Mutating an antibody Fv against catechol 2,3-dioxygenase

The target was a catechol 2,3-dioxygenase from Geodermatophilus, or possibly one domain of it. The site consisted of several beta strands and their adjoining loops, where aromatic, aliphatic and charged side chains lay close together.

Target sequence: MDVAVVSVPVSDQEAAVRFWTGTAGLQVLADAEFAPGVRWVQVGVLGAATSLSLVTWFERMPPGSLQGVVFEVDDVDAAYARLSAAGLRFEGPLTTEAWGRQAVFRDPDGNGFVLSGRAPR

Starting antibody Fv: VH: QVQLPESGPRLVKPSETLSLTCSVSGESINIDADLWTWIRQHPGKGLEWIGNILPNGKAYYSPSLKTRLTISIDTSKNQFYLRLNSATAADTAVYYCARFLFEFDPRTFTYELSEVWGQGTTVTVSS VL: DIVMTQSPLSLPVTPGEPASISCRSSQSYLDSLGEDLLDWYLQKPGQSPQLLIYLASNRASGVPDRFSGSGSGTYFTLKISRVEAEDVGVYYCMQANSTGYTFGQGTKVEIK

The two are predicted to dock like this:
């Protein structure tokens, strides 16, 4: 059993796509529109097992209510610098823990994400 | 098994409001990315889309009806509604509610469309 | 405004023989995956419409393989390889687009 899709509650799918592809550097994996206002949008890394769906329709998931999704990268210092230069705002500098280095960022609606890298051990 | 019975007055006088209810059973209308839809069929003619509504309450309307049309949803009653103001004889039709469901496969980026229709209710606007 | 034109409007058939219905839209409309947002419906006598084909060529669940859809852009075809008596009714094409849904005028299929 695998996690295929994580739903990210957003207020404006177009703005969310611009953030995830332009600022965060992900790719659009699917973008299907059945009718005005009915749009299925996924972003992620091509070939990765898990992607993000940018959703507007879950009553119990108001925009910005998702927290704690972790993006693991090989070189977290390089990624932090690159994303900062692209305009992504972190909630502070990378912090170092015994298990690794991390920083928190948010999308335009305030959903919370963690950029994380492996600890040297 | 999803069922979508339509209900409401069968006879409406000209200039009055045509009001219908779609009662959804076998599925909650507030959980999935379902599209809740009204379609009508004039006597001896083809199908015409009226509008649809998402569980979050946002509705989309046929441009030809938009100025007279309100579609609404009550997720606590598992119902959605059609109101068409200023009815005329041209609004005489069989009215259907329907659910459009997209079942997306995130691994293959394909989807299946499935639809469930109500049995239809005839509304006559007599003038 | 988008116009969907079906041909023929009336199609008398003999059971066991093939049938073909065409649909022409005034405007192409694709989803972001490049698929034609064109569906086919059957309304049997006294019943609600039922989906047969979606995205031009995909059979809906439970639809027999004697039904097939083809075409792209502005011209689409529904084929029935061997018509059965239960296939009588009115067939509609429908395009989903930026202003909603547009149905063709229907093709009445009936036994000769």
């Amino acid at each position: 059993m695998d996690v295929a899709v994580v739903s990210v509650p957003v207020s404006d799918q177009e703005a969310a796509v611009r953030f995830w592809t332009g600022t965060a550097g992900l790719q659009v994996l699917a973008d299907a529109e059945f009718a005005p206002g009915v749009r299925w949008v996924q972003v992620g890394v091509l070939g990765a097992a898990t992607s993000l769906s940018l959703v507007t329709w879950f009553e119990r998931m108001p925009p910005g209510s998702l927290q704690g999704v972790v993006f693991e990268v090989d070189d977290v210092d390089a990624a932090y610098a690159r994303l900062s230069a692209a305009g992504l705002r972190f909630e502070g500098p990378l912090t170092t823990e015994a298990w690794g280095r991390q920083a928190v960022f948010r999308d335009p609606d305030g959903n919370g994400f963690v950029l994380s890298g492996r600890a040297p051990r | 098994q999803v069922q979508l019975p339509e209900s409401g007055p069968r006879l409406v006088k000209p200039s009055e409001t045509l009001s219908l209810t779609c009662s959804v059973s076998g599925e909650s209308i507030n959980i999935d990315a379902d599209l809740w839809t009204w379609i009508r069929q004039h006597p001896g003619k083809g199908l015409e889309w009226i509008g649809n509504i998402l569980p979050n309450g946002k509705a989309y309307y046929s441009p030809s009806l938009k100025t007279r049309l309100t579609i609404s949803i009550d997720t606590s009653k598992n119902q959605f509604y059609l109101r068409l103001n200023s009815a005329t004889a041209a609004d005489t039709a069989v009215y259907y509610c329907a659910r459009f469901l997209f079942e997306f496969d995130p691994r293959t980026f394909t989807y299946e469309l499935s639809e469930v229709w109500g049995q239809g209710t005839t509304v006559t606007v007599s003038s | 405004d988008i116009v969907m034109t079906q041909s023929p409007l009336s199609l008398p058939v003999t059971p066991g023989e093939p049938a073909s219905i065409s649909c022409r839209s005034s405007q192409s409309y694709l989803d972001s995956l490049g698929e034609d947002l064109l569906d086919w419906y059957l309304q049997k006598p006294g019943q609600s419409p039922q989906l047969l084909i979606y995205l031009a060529s995909n059979r809906a669940s439970g639809v027999p393989d004697r039904f097939s859809g083809s075409g792209s852009g502005t011209y689409f075809t529904l084929k029935i390889s061997r018509v059965e008596a239960e296939d009588v009714g009115v067939y509609y094409c429908m395009q989903a687009n930026s202003t909603g849904y547009t149905f063709g005028q229907g093709t009445k299929v009936e036994i000769k």

Residues are numbered sequentially along each chain, not by an antibody convention. The site took in target D2, A4, V5 and S7, most of L29 to Q42, and most of S53 to R60. All structures and mutational effects came from computation, and none from experiment.

With heavy-chain D32A, the binder appeared in the prediction to bind more tightly than the starting design. The start could not be placed reliably on the target, whereas the variant settled with the backbone of its new CDR-H1 alanine hydrogen-bonded to target W57. A backbone bond needs no particular side chain, so the benefit may have come from removing a charge near an aromatic surface. This variant became the running best.

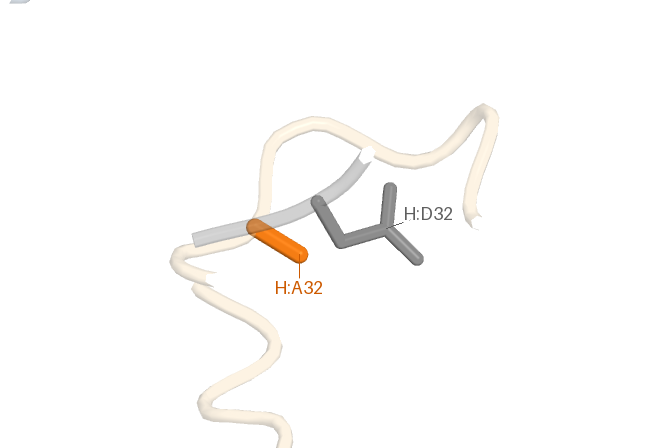
Heavy-chain D32A is shown with the old side chain gray and the new one orange; target residues, blue in close-ups, are too distant to appear here. In every panel, a dashed line is a polar contact in that particular model; the discussion ignores those that don't recur across predictions.

Modeling suggested that, upon heavy-chain L54F and Y111Q, the binder lost much of its affinity. The CDR-H2 leucine had rested against target G37 and W57, and the CDR-H3 tyrosine against target F34. Afterward, no dependable binding arrangement emerged. Crowding by the larger phenylalanine or loss of nonpolar surface with glutamine could have been responsible, and both mutations were discarded.

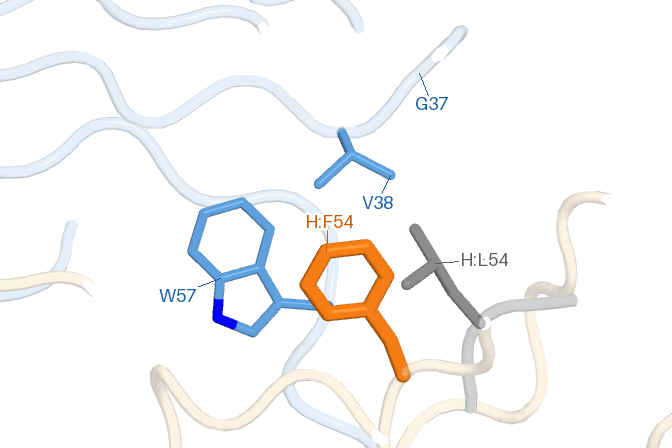
Heavy-chain L54F is shown with target G37, V38 and W57.

With heavy-chain D105H and E115A and light-chain N97T, the binder likely ranked above the running best in predicted binding. Neither heavy-chain position held a lasting contact before or after, and the light-chain position only grazed target P36 throughout. Heavy-chain I31 even lost its packing on target W40, and heavy-chain A32 its hydrogen bond. The contacts did not explain the gain, although removing two negative charges might have suited a site with several acidic residues. All three mutations were kept.

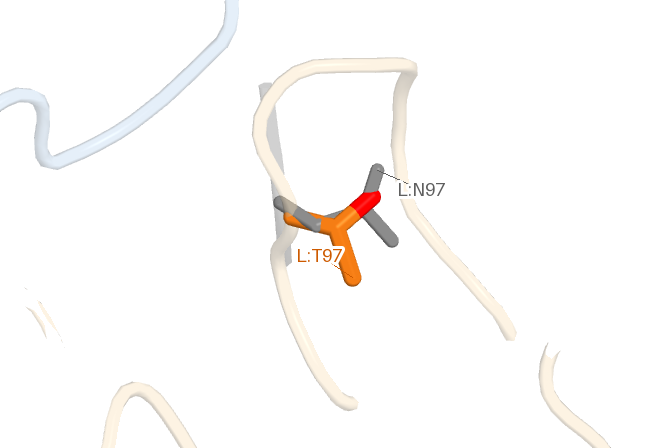
Light-chain N97T is shown with no target residue near enough to draw.

When the binder underwent heavy-chain I29Y and F104E and light-chain E35Y, its complex was predicted to form far less readily. Heavy-chain F104, in CDR-H3, had nestled among target F34, V38, W40 and W57. The binder now shifted, leaving the glutamate against target F58 and breaking hydrogen bonds to target T56 and E59. Neither new tyrosine found a stable partner. The cost of burying a charge in a hydrophobic cluster was a plausible cause, though not an isolated one. The variant was dropped.

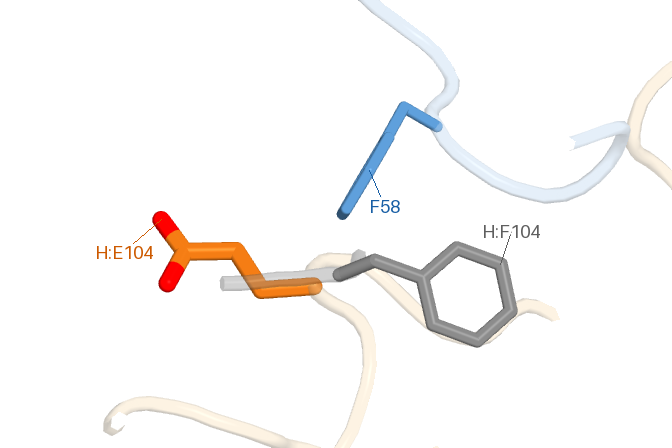
Heavy-chain F104E is shown with target F58, the old binder superimposed on the new pose.

With heavy-chain N30M and P106L, the modeled binder appeared to bind less tightly. Heavy-chain residue 30 merely brushed target F58 in either form. In CDR-H3, the proline had lain against target V5 and made a backbone hydrogen bond to target Q42; leucine reached target V5 and W40 but lacked that bond. The salt bridge from heavy-chain R107 to target D2 also disappeared, as did the hydrogen bond from heavy-chain T75 to target E59. Proline's rigidity may have held the loop in a useful shape. Neither mutation was retained.

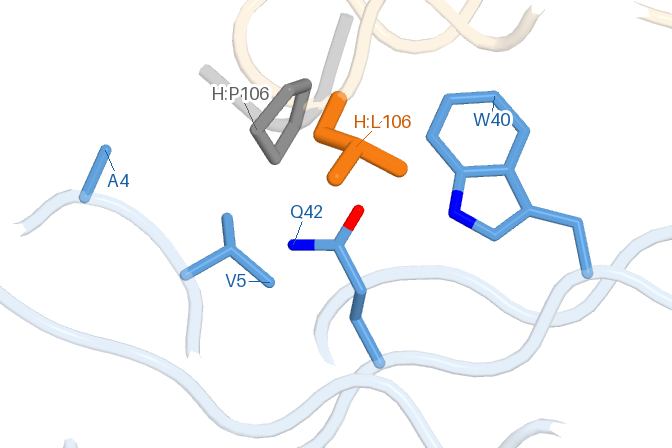
Heavy-chain P106L is shown with target A4, V5, W40 and Q42.

Modeling suggested that, upon heavy-chain I31F and Y111V, the binder gained affinity. The isoleucine had only skimmed target F58, whereas phenylalanine lay against target V5 and S53. Valine preserved the contact with target F34, so a ring seemed unnecessary there. Heavy-chain A32 recovered its hydrogen bond, and heavy-chain E27 formed a salt bridge with target R60, though near the like charge of target E59. Neither mutation could be credited alone, and both were carried forward.

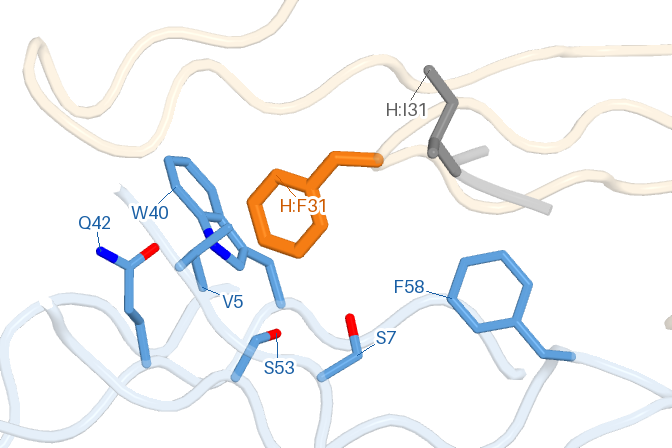
Heavy-chain I31F is shown with target V5, S7, W40, Q42, S53 and F58.

With heavy-chain F31Q and light-chain Y29T, the binder likely ranked alongside the running best in computed binding. Neither new residue engaged the target steadily, and the salt bridge and hydrogen bond just gained were lost. However, heavy-chain L54 and N56 now met target W57, and heavy-chain F104 met target V38. This packing may have compensated, and the ring of heavy-chain F31 did not seem essential. The running best was unchanged.

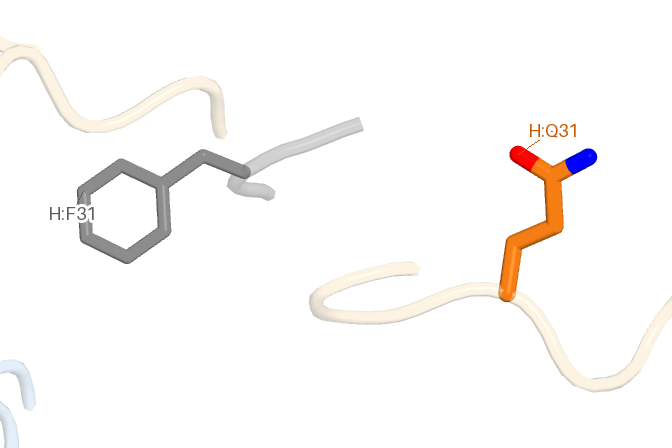
Heavy-chain F31Q is shown with the old binder superimposed on the new pose and no target residue within drawing range.

When the binder underwent heavy-chain F31I, F104I and H105D, its complex was expected to form much less readily. Heavy-chain residue 31 exchanged target V5 and S53 for W40, residue 104 kept target F34 and W40 but lost W57, and residue 105 gave up a faint contact with target W40. Two rings had been removed and a negative charge restored, so the cause remained ambiguous. The set was rejected.

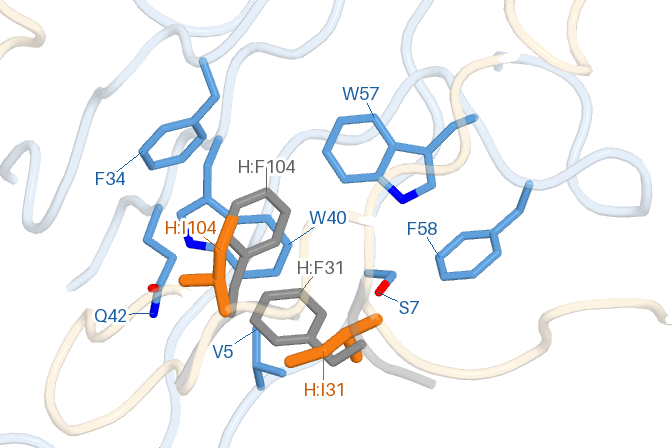
Heavy-chain F31I and F104I are shown with target V5, S7, F34, W40, Q42, W57 and F58.

With light-chain T99S, the binder appeared in the model to bind about as tightly. Both side chains made only glancing contact with target P36 from CDR-L3, so the threonine methyl group probably contributed little. The mutation was not adopted.

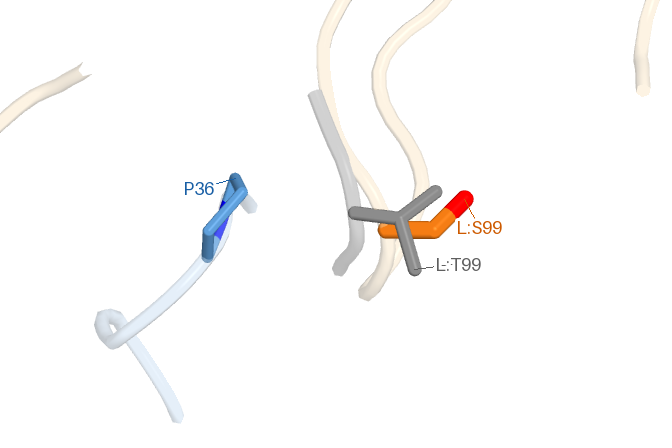
Light-chain T99S is shown with target P36.

Modeling suggested that, upon heavy-chain A33L and P55Y and light-chain S32R, affinity fell sharply. Heavy-chain residue 33 kept target W57 but lost V38, and the new tyrosine only brushed target W57. The light-chain serine had hydrogen-bonded to the backbone of target D31. Arginine replaced that bond with salt bridges to target E14 and D31, but also approached the positive target R39. Repulsion, or the bulk of three larger residues, may have outweighed the new ion pairs. None of the three was kept.

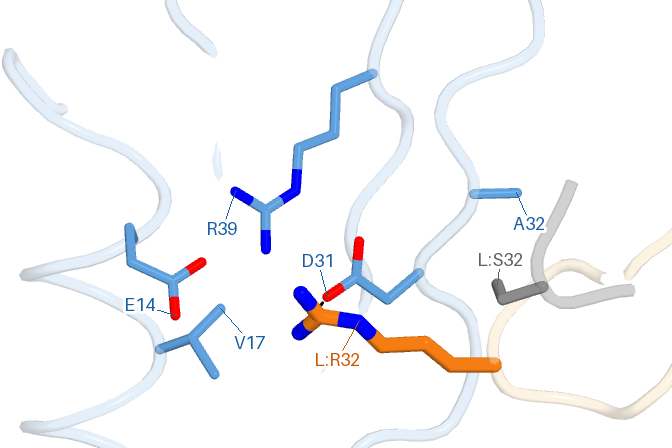
Light-chain S32R is shown with target E14, V17, D31, A32 and R39.

With heavy-chain F104Y, the binder likely ranked below the running best in predicted affinity. Tyrosine touched the same target F34, W40 and W57, although light-chain L33 lost contact with target A32. Since only a hydroxyl had been added, the cluster probably disfavored a polar group that had to shed water without gaining a partner. Phenylalanine stayed.

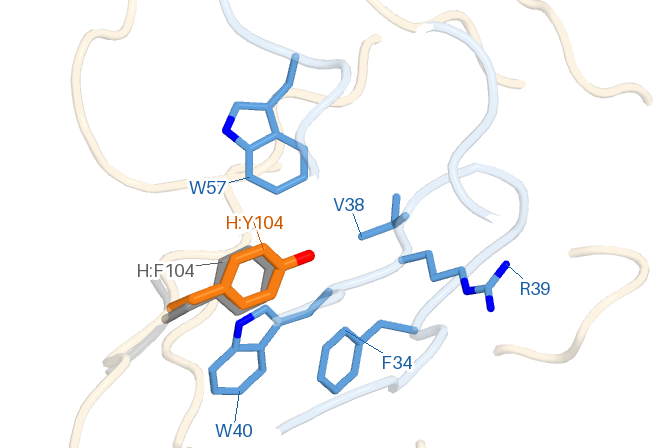
Heavy-chain F104Y is shown with target F34, V38, R39, W40 and W57.

When the binder underwent light-chain T99D, its complex was predicted to form about as readily. Aspartate, like threonine and serine, scarcely reached target P36, suggesting a position peripheral enough to tolerate a charge. Threonine was retained.

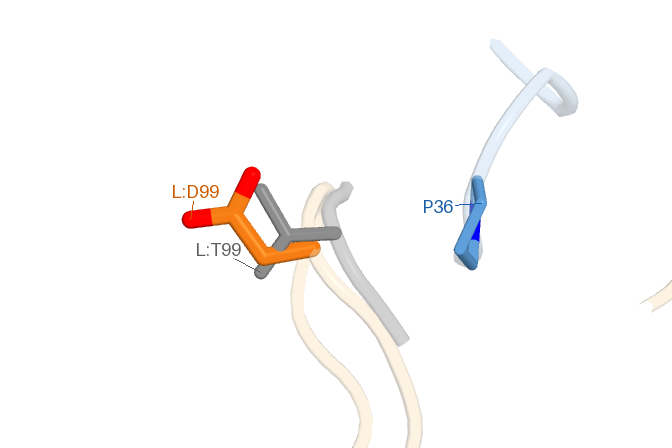
Light-chain T99D is shown with target P36.

With heavy-chain F104I alone, the modeled binder appeared to bind far less tightly. Isoleucine contacted target W40 and W57 but no longer F34. Light-chain S32 gained contacts with target D31, while other interactions, including the salt bridge to target R60, were lost. In both variants containing it, this isoleucine reached only two of the three target aromatics, suggesting that a broad, flat ring was needed to span them. The mutation was discarded.

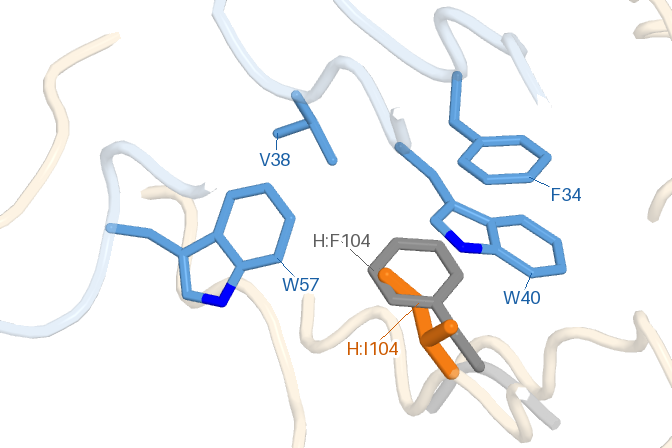
Heavy-chain F104I is shown with target F34, V38, W40 and W57.

Modeling suggested that, upon heavy-chain F102L and T110I, the binder suffered a large loss of affinity. The CDR-H3 phenylalanine had covered target F34, A35 and V38, whereas leucine reached only F34. The threonine had lightly touched target W40, and isoleucine made no lasting contact. Reduced coverage by the leucine seemed the likelier cause, but the mutations were not tested separately. Both were dropped.

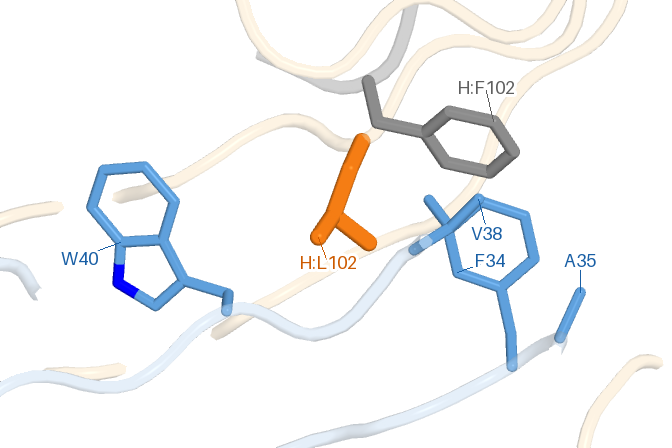
Heavy-chain F102L is shown with target F34, A35, V38 and W40.

With heavy-chain L35S and light-chain D31N, the binder likely ranked above the running best in predicted binding. Serine gave up most of the leucine's contact with target V38. In CDR-L1, asparagine stayed against target A32 and added a hydrogen bond to the backbone of target E33, while light-chain Y29 also bonded to that glutamate. An amide can donate a hydrogen bond and avoids repelling acidic neighbors, which may explain the gain, although the serine could have contributed. Both mutations entered the running best.

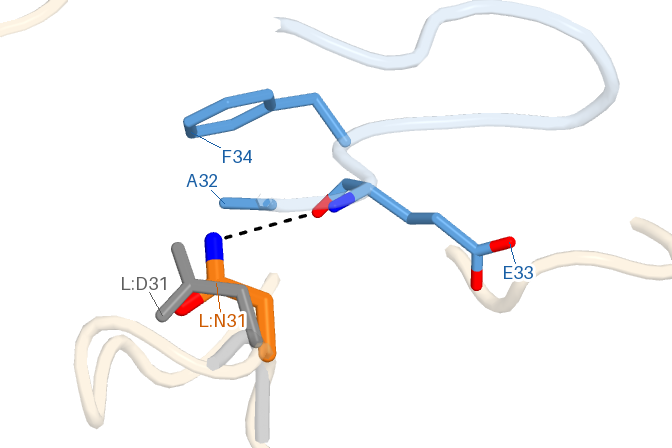
Light-chain D31N is shown with target A32, E33 and F34.

When the binder underwent heavy-chain S28H and P55S and light-chain E35F, its complex was predicted to form more readily. The two heavy-chain positions had little or no contact before or after. The light-chain glutamate had hardly reached target F34, whereas phenylalanine packed against it, plausibly a better partner for that ring. Heavy-chain F31 gained target W57 and light-chain L33 gained target A30, although light-chain Y29 lost its hydrogen bond. The three mutations were kept together, their separate contributions unknown.

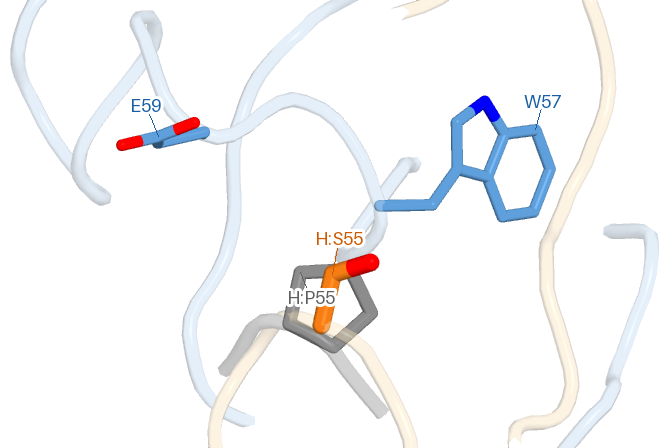
Heavy-chain P55S is shown with target W57 and E59.

This last variant was the best overall, with a confidently modeled interface and far better predicted binding than the start. It carried heavy-chain S28H, I31F, D32A, L35S, P55S, D105H, Y111V and E115A, and light-chain D31N, E35F and N97T.

Final sequence: VH: QVQLPESGPRLVKPSETLSLTCSVSGEHINFAADSWTWIRQHPGKGLEWIGNILSNGKAYYSPSLKTRLTISIDTSKNQFYLRLNSATAADTAVYYCARFLFEFHPRTFTVELSAVWGQGTTVTVSS VL: DIVMTQSPLSLPVTPGEPASISCRSSQSYLNSLGFDLLDWYLQKPGQSPQLLIYLASNRASGVPDRFSGSGSGTYFTLKISRVEAEDVGVYYCMQATSTGYTFGQGTKVEIK

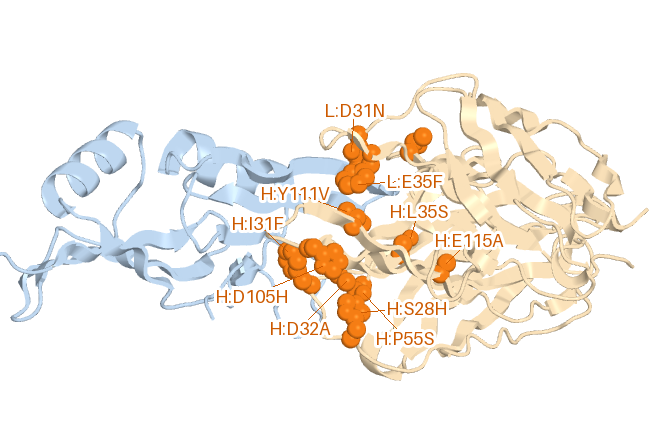
The whole final complex is shown with the target pale blue, the binder pale orange and the side chains that differ from the start as orange spheres.

The predictions favored, above all, nonpolar coverage of target F34, V38, W40 and W57. The clearest preference was for phenylalanine at heavy-chain 104, where tyrosine and isoleucine each fared worse as single mutations. Combined mutations gave less direct support to phenylalanine at heavy-chain 102 and light-chain 35, proline at heavy-chain 106 and leucine at heavy-chain 54. Valine sufficed at heavy-chain 111, and heavy-chain F109 and light-chain L33 completed the cover of target W40.

Around this core, the models favored alanine over aspartate at heavy-chain 32, and appeared to prefer small, neutral hydrogen-bonding residues at light-chain 31 and 32, facing the backbone of target D31 to E33. Salt bridges lay at the rim, from heavy-chain E27 to target R60 and from heavy-chain R107 to target D2. Most improvements included the removal of an acidic side chain. The predictions argued against shrinking the central rings or making them polar, and more tentatively against placing bulky residues where small ones already fitted, even when new salt bridges resulted.